# Redesigning a Minibinder for a Holliday Junction Resolvase

The target is a Holliday junction resolvase from a Thermodesulfobacteriota bacterium.

Target sequence: MAARSRYRLGRRLEYRIKKLLEEHGYEVIRSAGSHGRWDLVAVKQGIVRLIQVKKGKVQKHKIKDLMPLLATPVVLSKEAWFYIPRRGIMVVRNDGMDWSKIIVTKAEEDLKHGSRTYNR

Starting binder, a 65-residue minibinder: SLQELFESLKVLMRRAALNEETRDTVISRIDEEYRFYESGEVSREEAEDFGRRVGRIAMILLAQQ

Folding the sequences together gives this model.
Amino acid sequence: MAARSRYRLGRRLEYRIKKLLEEHGYEVIRSAGSHGRWDLVAVKQGIVRLIQVKKGKVQKHKIKDLMPLLATPVVLSKEAWFYIPRRGIMVVRNDGMDWSKIIVTKAEEDLKHGSRTYNR
Amino acid sequence: SLQELFESLKVLMRRAALNEETRDTVISRIDEEYRFYESGEVSREEAEDFGRRVGRIAMILLAQQ
């Protein structure tokens, strides 16, 4: 209980997610939390992940900034990572322009399988 | 100087990041880190470590073009 309360509460999950990404080969930059729409930028060969960090249920109003992946030499993935109590960390991304294309995956599974194409 | 390094990192990111949101997010964070250094909230070594990470990110992005 020694950390700054506002800083600790707002950044502990971000640090956990940053560590997970780094363990899987990403270079990760955290935002200061008061700028723009993205809490983390994670970069690995072939992909850029722009990540919002959220808590609680996956709800449409919490992920309205997600856009489809760009068809480019570099994959751009706009994502929201949710901590859901008793369920863990879920990765949410949007494969299309409507909510029927929302993909929700456990972070462990996503990091193991979810970006294979950028390593070709 | 560290100021010169950080300005160079912003120039590099403008060339390396094709996506505007990626570019703007990283550049904003570079400016923020320099302000933390000026205020004494981060040490020179911490700022240099951040700079090296930005440099690695820029090189990854350039290599993907």

Nothing here has been measured in a laboratory: the structures are computed, and each effect on binding is judged by how favorably a structure prediction model rates the interface.

## Helix 2 and the far end of helix 3

The first variant combines Thr22Leu, Arg56Tyr and Gln64His. Binder Thr22, in helix 2, makes only faint contact with target Val41, Val48, Leu50 and Leu76. Arg56, in helix 3, lies against target Glu27 and forms a salt bridge with it. Gln64, near the end of helix 3, hydrogen-bonds to the backbone of target Lys44 and rests on Gly46.

Together the mutations are predicted to impair binding, and the parent stays. Leu22 now packs against Val48, and His64 reaches Gln45, Val74 and the backbone of Gly46. Tyr56 still touches Glu27 but, being uncharged, cannot keep the salt bridge, which may contribute to the loss. Binder Arg53 gains salt bridges with Glu22 and Glu27, so the contacts do not all point one way.

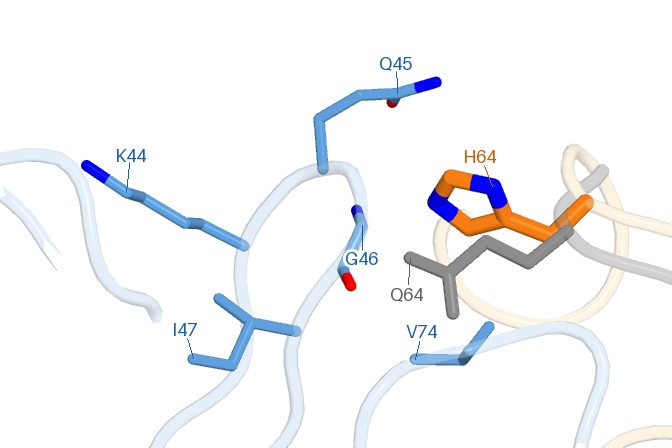
Close-up of Gln64His near target residues Lys44, Gln45, Gly46, Ile47 and Val74, with the old side chain gray, the new one orange and the target's residues blue. These views use one predicted model apiece and draw its polar contacts as dashes; the description keeps to bonds found in a majority of the models.

The next variant carries Thr22Gly, Glu32Lys and Arg35Met. Thr22 is the same lightly engaged residue. Binder Glu32 sits in helix 2 against target Ala32, while Arg35, further along that helix, has no lasting contact with the target.

This set, too, is predicted to weaken binding, and it is not carried forward. Gly22 keeps only a slight touch on Leu50, Lys32 stays against Ala32, and Met35 finds no partner. Glycine's lack of a side chain may cost some contact, but the three changes cannot be separated.

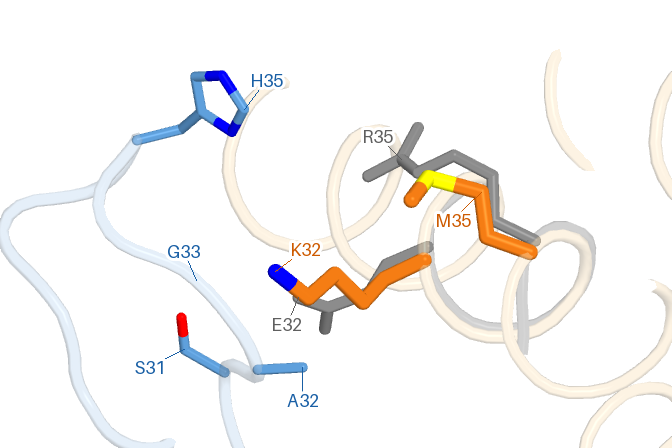
Close-up of Glu32Lys and Arg35Met near target residues Ser31, Ala32, Gly33 and His35.

Val26Trp, Ser28Leu and Gln64Met come next. Val26, in helix 2, packs on target Ile29. Ser28 only grazes target His35, and Gln64 has the Lys44 and Gly46 contacts described above.

The combination brings a large predicted loss, so the parent remains. The model no longer places the binder with confidence, leaving no new contacts to interpret. Tryptophan is much larger than valine and may not fit against Ile29, though either of the other mutations could share the blame.

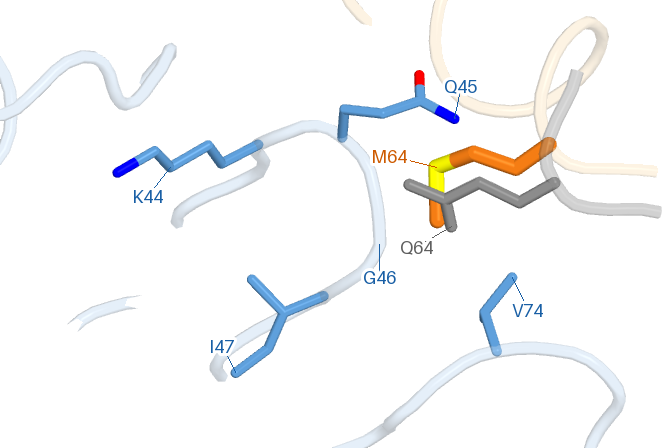
Close-up of Gln64Met near target residues Lys44, Gln45, Gly46, Ile47 and Val74.

## Around Tyr7 and the Val43 strand

Glu33Met is tested alone. Glu33 is in helix 2 and has no steady contact with the target.

The mutation is predicted to improve binding, and this variant becomes the parent. Met33 packs against target Tyr7, where a nonpolar side chain probably suits the aromatic ring better than a charged one. Nearby, binder Val42 also reaches Tyr7, and elsewhere Arg53 gains a salt bridge with Glu22. Gln64 gives up its Lys44 and Gly46 contacts.

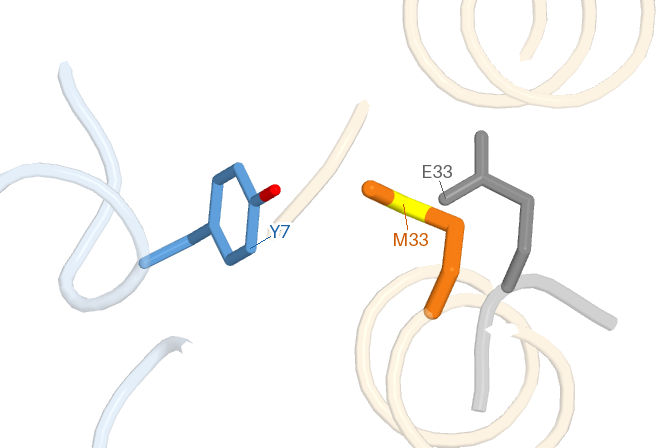
Close-up of Glu33Met near target residue Tyr7.

Leu61Tyr is another single mutation. Leu61, in helix 3, packs on target Val43.

It is predicted to weaken binding, even though Tyr61 appears well occupied: it keeps Val43, adds Val74 and hydrogen-bonds to the backbone of Lys44, Gly46 and Ile47. The larger ring may crowd its surroundings, since Ile60 loses Val43 and Gln64 loses Val74. The parent is unchanged.

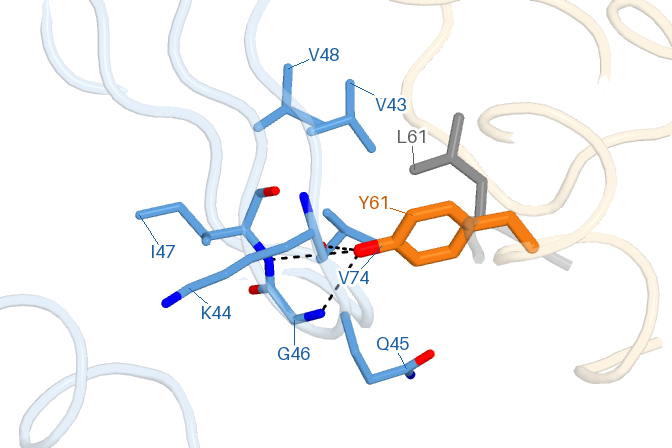
Close-up of Leu61Tyr near target residues Val43, Lys44, Gln45, Gly46, Ile47, Val48 and Val74.

Val11Ile lies in helix 1, where Val11 has no steady contact with the target.

Predicted binding is essentially unchanged, and the parent is kept. Ile11 does not reach the target either, in keeping with a small change in size away from the interface.

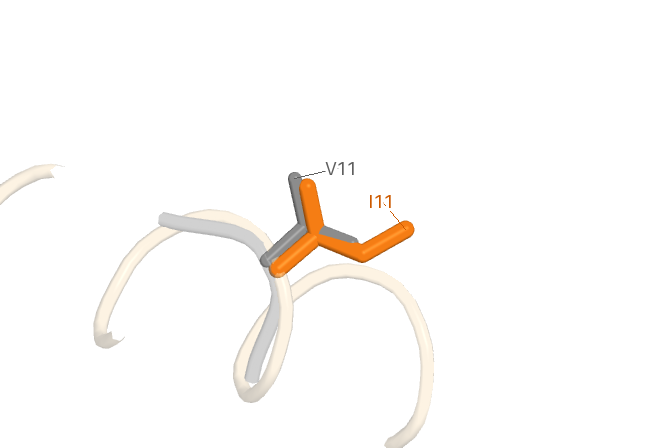
Close-up of Val11Ile, with no target residue close enough to be drawn.

## The Ala32 loop and the Glu27 edge

Glu32Leu returns to helix 2 on its own. In the current parent, binder Glu32 packs on target Ala32 and hydrogen-bonds to its backbone.

The result is a predicted loss, and the mutation is dropped. Leu32 still packs on Ala32 but cannot make the hydrogen bond, a likely reason for the decline. Binder Arg29 also loses its contact with Ile29.

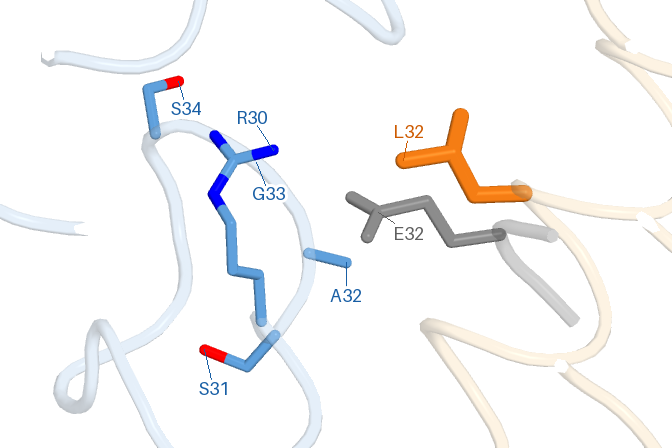
Close-up of Glu32Leu near target residues Arg30, Ser31, Ala32, Gly33 and Ser34.

Glu32Pro is then paired with Glu41Leu. Glu32 has the contacts just described; Glu41, in the loop between helices 2 and 3, merely brushes target Ser5 and Arg6.

The pair is predicted to impair binding severely, and the parent stands. Leu41 gains packing on Ala3, and Pro32 still meets Ala32. However, proline's side chain cannot replace glutamate's hydrogen bond, and Phe36 loses its contact with Ala32. The share due to each mutation is unknown.

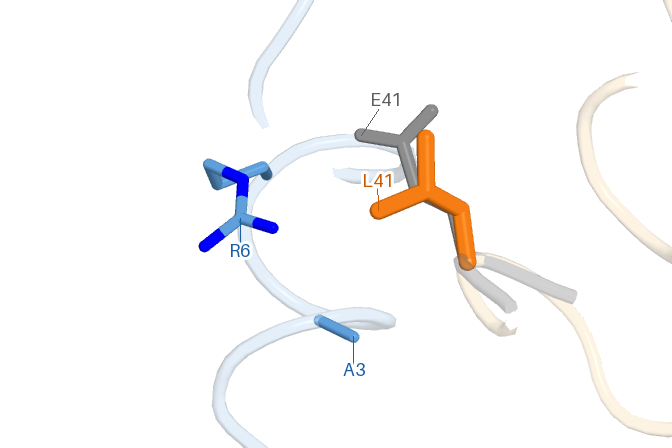
Close-up of Glu41Leu near target residues Ala3 and Arg6, with the old binder laid onto the new pose.

Phe36Arg, Val54Thr and Gln64His form the next variant. Phe36, in helix 2, packs on target Tyr7 and Ala32. Val54, in helix 3, lightly touches Ile29, while Gln64 now lies against Gln45 and Val74.

A large predicted loss follows, and the parent is retained. No reliable placement emerges, so the new contacts are unknown. Replacing aromatic Phe36 with a charged residue may remove useful nonpolar packing, but this set does not isolate it.

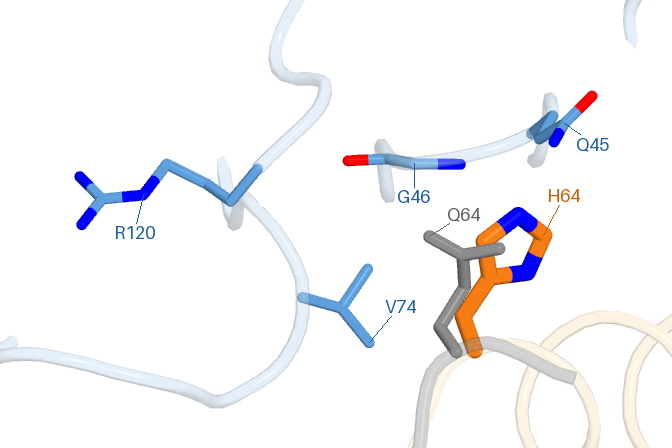
Close-up of Gln64His near target residues Gln45, Gly46, Val74 and Arg120.

Ile60Leu and Gln64Ser both fall in helix 3. Ile60 packs on target Val43 and Lys44; Gln64 lies on Gln45 and Val74.

Predicted binding barely moves, and the parent stays in place. Leu60 keeps its two partners and adds Glu27 and Gln45. Ser64 exchanges its packing for a hydrogen bond to the backbone of Gly46. Leucine and isoleucine are similar in size and polarity, which fits the small effect.

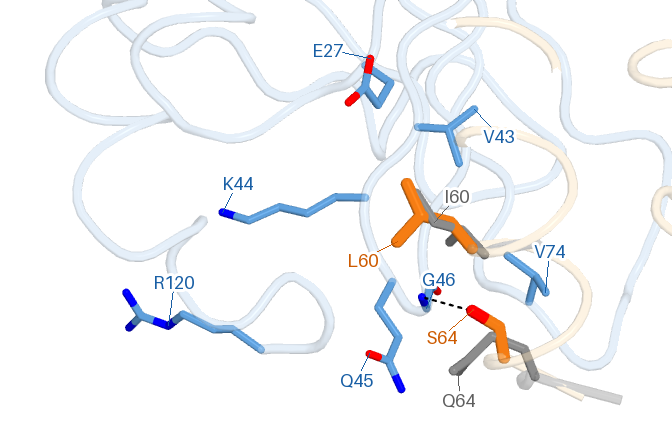
Close-up of Gln64Ser and Ile60Leu near target residues Glu27, Val43, Lys44, Gln45, Gly46, Val74 and Arg120.

Asn19Phe, Arg53Lys and Arg56Tyr are tried together. Asn19, in the loop before helix 2, barely meets target Leu69 and Leu76. Arg53 forms salt bridges with Glu22 and Glu27, packs on Val28 and hydrogen-bonds to its backbone, although target Lys18 brings a like charge close. Arg56 pairs with Glu27.

Binding is predicted to weaken greatly, and none of the three is adopted. The modelled placement is unreliable, so the contacts cannot identify a cause.

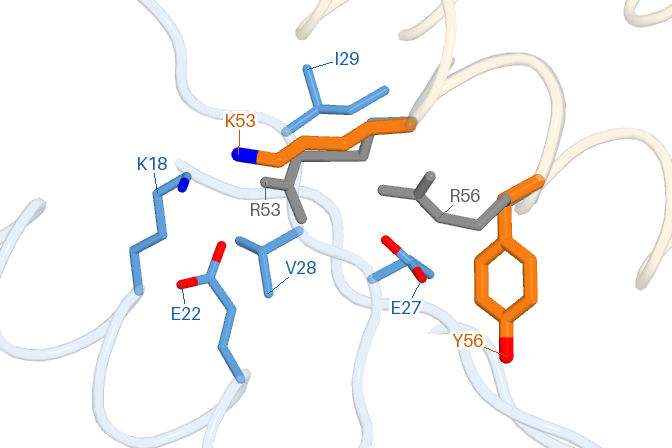
Close-up of Arg53Lys and Arg56Tyr near target residues Lys18, Glu22, Glu27, Val28 and Ile29, with the variant laid onto the earlier design's pose.

Arg56Gln tests this position alone, replacing the arginine that packs on and forms a salt bridge with Glu27.

Even by itself, the mutation is predicted to impair binding strongly, and the parent keeps Arg56. Glutamine cannot form that salt bridge. Whether this explains so large a drop is uncertain, because confidence in the placement is lost as well.

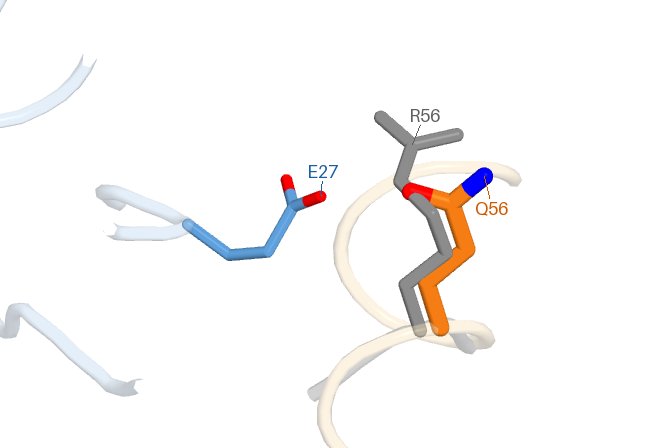
Close-up of Arg56Gln near target residue Glu27, with the variant laid onto the earlier design's pose.

## The Ile29–Val41 surface and its neighbors

Arg29Met accompanies Gln64Ser. Arg29, in helix 2, packs on target Ile29 and Ser31 and hydrogen-bonds to the backbone of Trp38. Gln64 again rests on Gln45 and Val74.

The pair is predicted to strengthen binding and becomes the parent. Met29 touches Ile29, Ser31, Trp38, Leu40 and Val41, a largely nonpolar surface that plausibly suits its uncharged side chain. Ser64 hydrogen-bonds to the backbone of Gly46. The gain belongs to the pair, since neither mutation is tested alone.

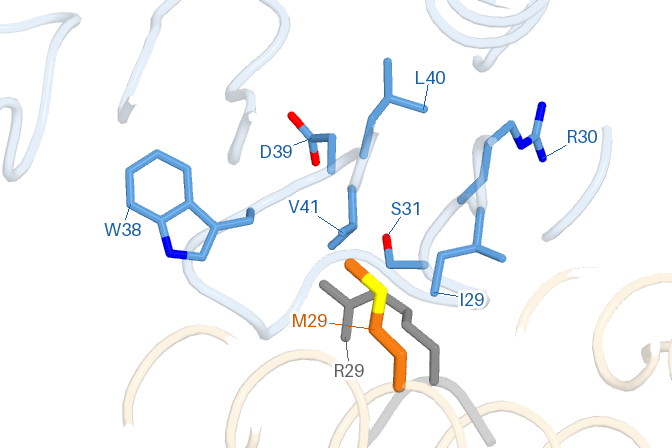
Close-up of Arg29Met near target residues Ile29, Arg30, Ser31, Trp38, Asp39, Leu40 and Val41.

Leu18Ala, Arg56Leu and Ile57Thr follow. Leu18, in the loop before helix 2, just reaches target Pro73. Arg56 retains its Glu27 salt bridge, and Ile57, one position along helix 3, packs on Glu27, Ile29 and Val43.

There is no clear predicted change, and the parent is kept. Ala18 has no steady contact, Leu56 packs on Glu27 without a salt bridge, and Thr57 keeps only Val43. The contacts do not explain why these losses cost so little; Ile60's new contact with Glu27 may compensate in part.

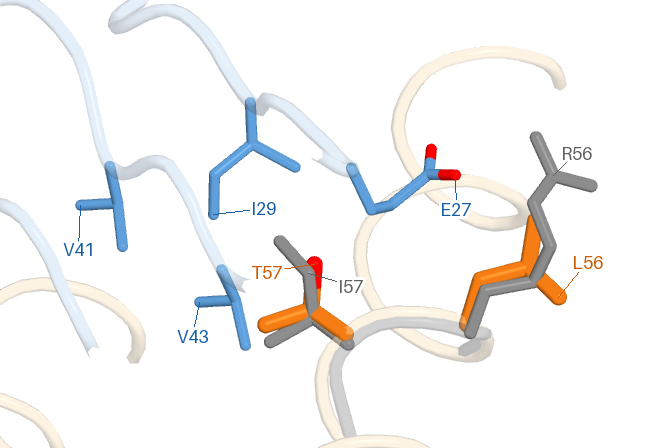
Close-up of Ile57Thr and Arg56Leu near target residues Glu27, Ile29, Val41 and Val43.

Leu18Val, Glu21Lys and Phe50Leu make up another set. Leu18 barely meets Pro73. Glu21, in helix 2, forms salt bridges with target Arg37 and Lys78, hydrogen-bonds to Trp38 and packs on Leu50. Phe50, in helix 3, packs on Ile29.

The set is predicted to weaken binding sharply, and the parent remains. No dependable placement is found. Lys21 would bring positive charge toward Arg37 and Lys78, a likely handicap, though the other mutations may contribute.

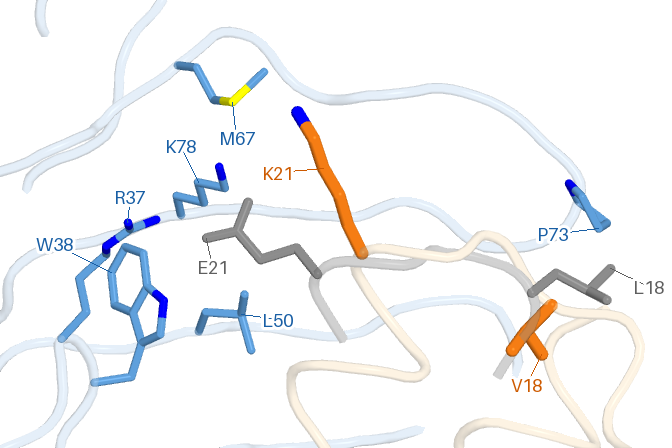
Close-up of Glu21Lys and Leu18Val near target residues Arg37, Trp38, Leu50, Met67, Pro73 and Lys78, with the variant laid onto the earlier design's pose.

Thr22Ile is a single mutation at a residue that now packs on target Val48.

It leaves predicted binding about level, so the parent does not change. Ile22 keeps Val48 and adds Leu76, as a larger nonpolar side chain might. Meanwhile, Glu21 loses its hydrogen bond to Trp38, and Met29 loses its contact with the same residue.

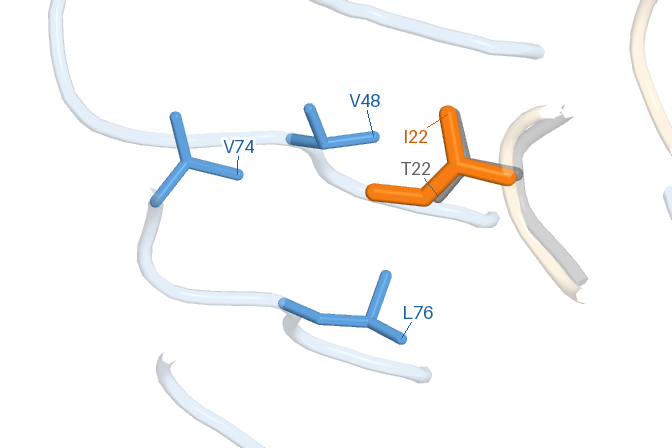
Close-up of Thr22Ile near target residues Val48, Val74 and Leu76.

Met29Pro, Glu32Arg and Phe36Pro all alter helix 2. Met29 covers the Ile29–Val41 surface, Glu32 packs on Ala32 and Gly33 and hydrogen-bonds to their backbone, and Phe36 packs on the same two residues.

Together they are predicted to impair binding, and the parent is retained. The binder shifts on the target. Pro29 keeps only Trp38, Arg32 has no steady contact, and Pro36 keeps only Ala32. Proline fits poorly within a helix, a possible reason for the disruption, but the mutations are not separated.

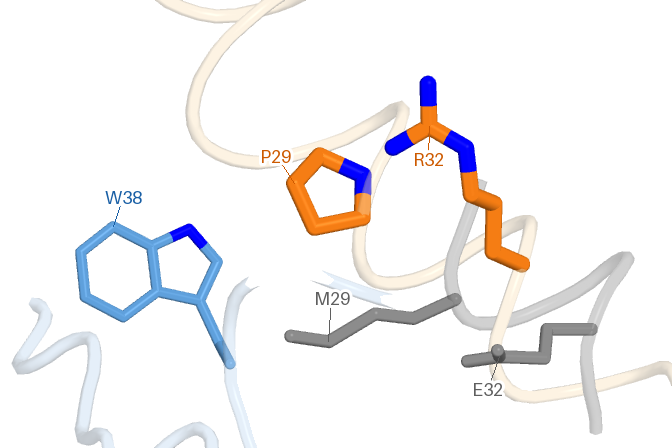
Close-up of Met29Pro and Glu32Arg near target residue Trp38, with the old binder laid onto the new pose.

## The Leu69–Thr72 loop

Asn19Val, Ser43Thr and Ala63Lys are combined. Asn19 barely touches target Leu76. Ser43, in the loop between helices 2 and 3, has no steady contact, and Ala63, near the end of helix 3, only brushes Gln45.

The combination gives a predicted gain and is carried forward. Val19 packs on Leu69 and Thr72, where its nonpolar side chain may be more useful than asparagine's polar one. Thr43 still lacks a steady partner, and Lys63 touches Gln45 no more firmly than before. The contacts point toward Val19 without proving its share.

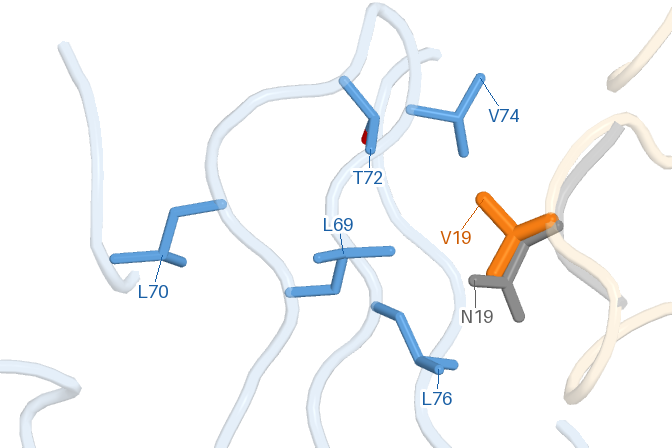
Close-up of Asn19Val near target residues Leu69, Leu70, Thr72, Val74 and Leu76.

## The resulting design

This last variant is the overall best, with predicted binding far better than the starting design's. It carries Asn19Val, Arg29Met, Glu33Met, Ser43Thr, Ala63Lys and Gln64Ser.

Final binder: SLQELFESLKVLMRRAALVEETRDTVISMIDEMYRFYESGEVTREEAEDFGRRVGRIAMILLKSQ

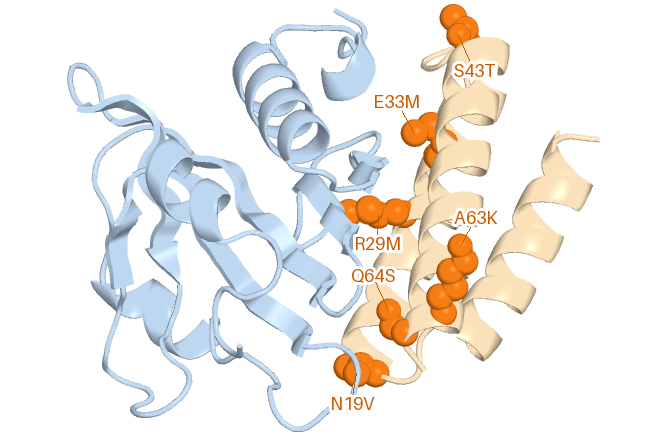
The whole final complex, with the target pale blue, the binder pale orange and the side chains that differ from the start shown as orange spheres.

## What this target wants from a binder

The predictions favor a helix 2 that is nonpolar where it meets nonpolar surface. Met33 against Tyr7 has the clearest support, because it was tested alone. Met29 across Ile29, Trp38 and Val41 is also favored, though it arrived with Ser64. Phe36 is worth keeping near Ala32 and Gly33; its arginine and proline replacements appear only in losing combinations.

Charge matters at particular places. Glu21 suits the positive pair Arg37 and Lys78, and lysine there is a poor prospect. Glu32 is best kept for its hydrogen bonds to the loop backbone: leucine alone weakens predicted binding, and every other replacement tried belongs to a losing set. Arg53 and Arg56 face Glu22 and Glu27. Arg56 deserves caution, since glutamine alone is very costly, yet leucine is tolerated in one combination.

On helix 3, Leu61 is preferred to tyrosine against Val43, while position 64 accepts a small serine. In the loop before helix 2, valine at position 19 is promising but not isolated. Positions 11 and 22 offer little: isoleucine at either leaves the prediction about level. The main things to avoid are proline within helix 2, positive charge at position 21, and bulk added without regard for neighboring contacts.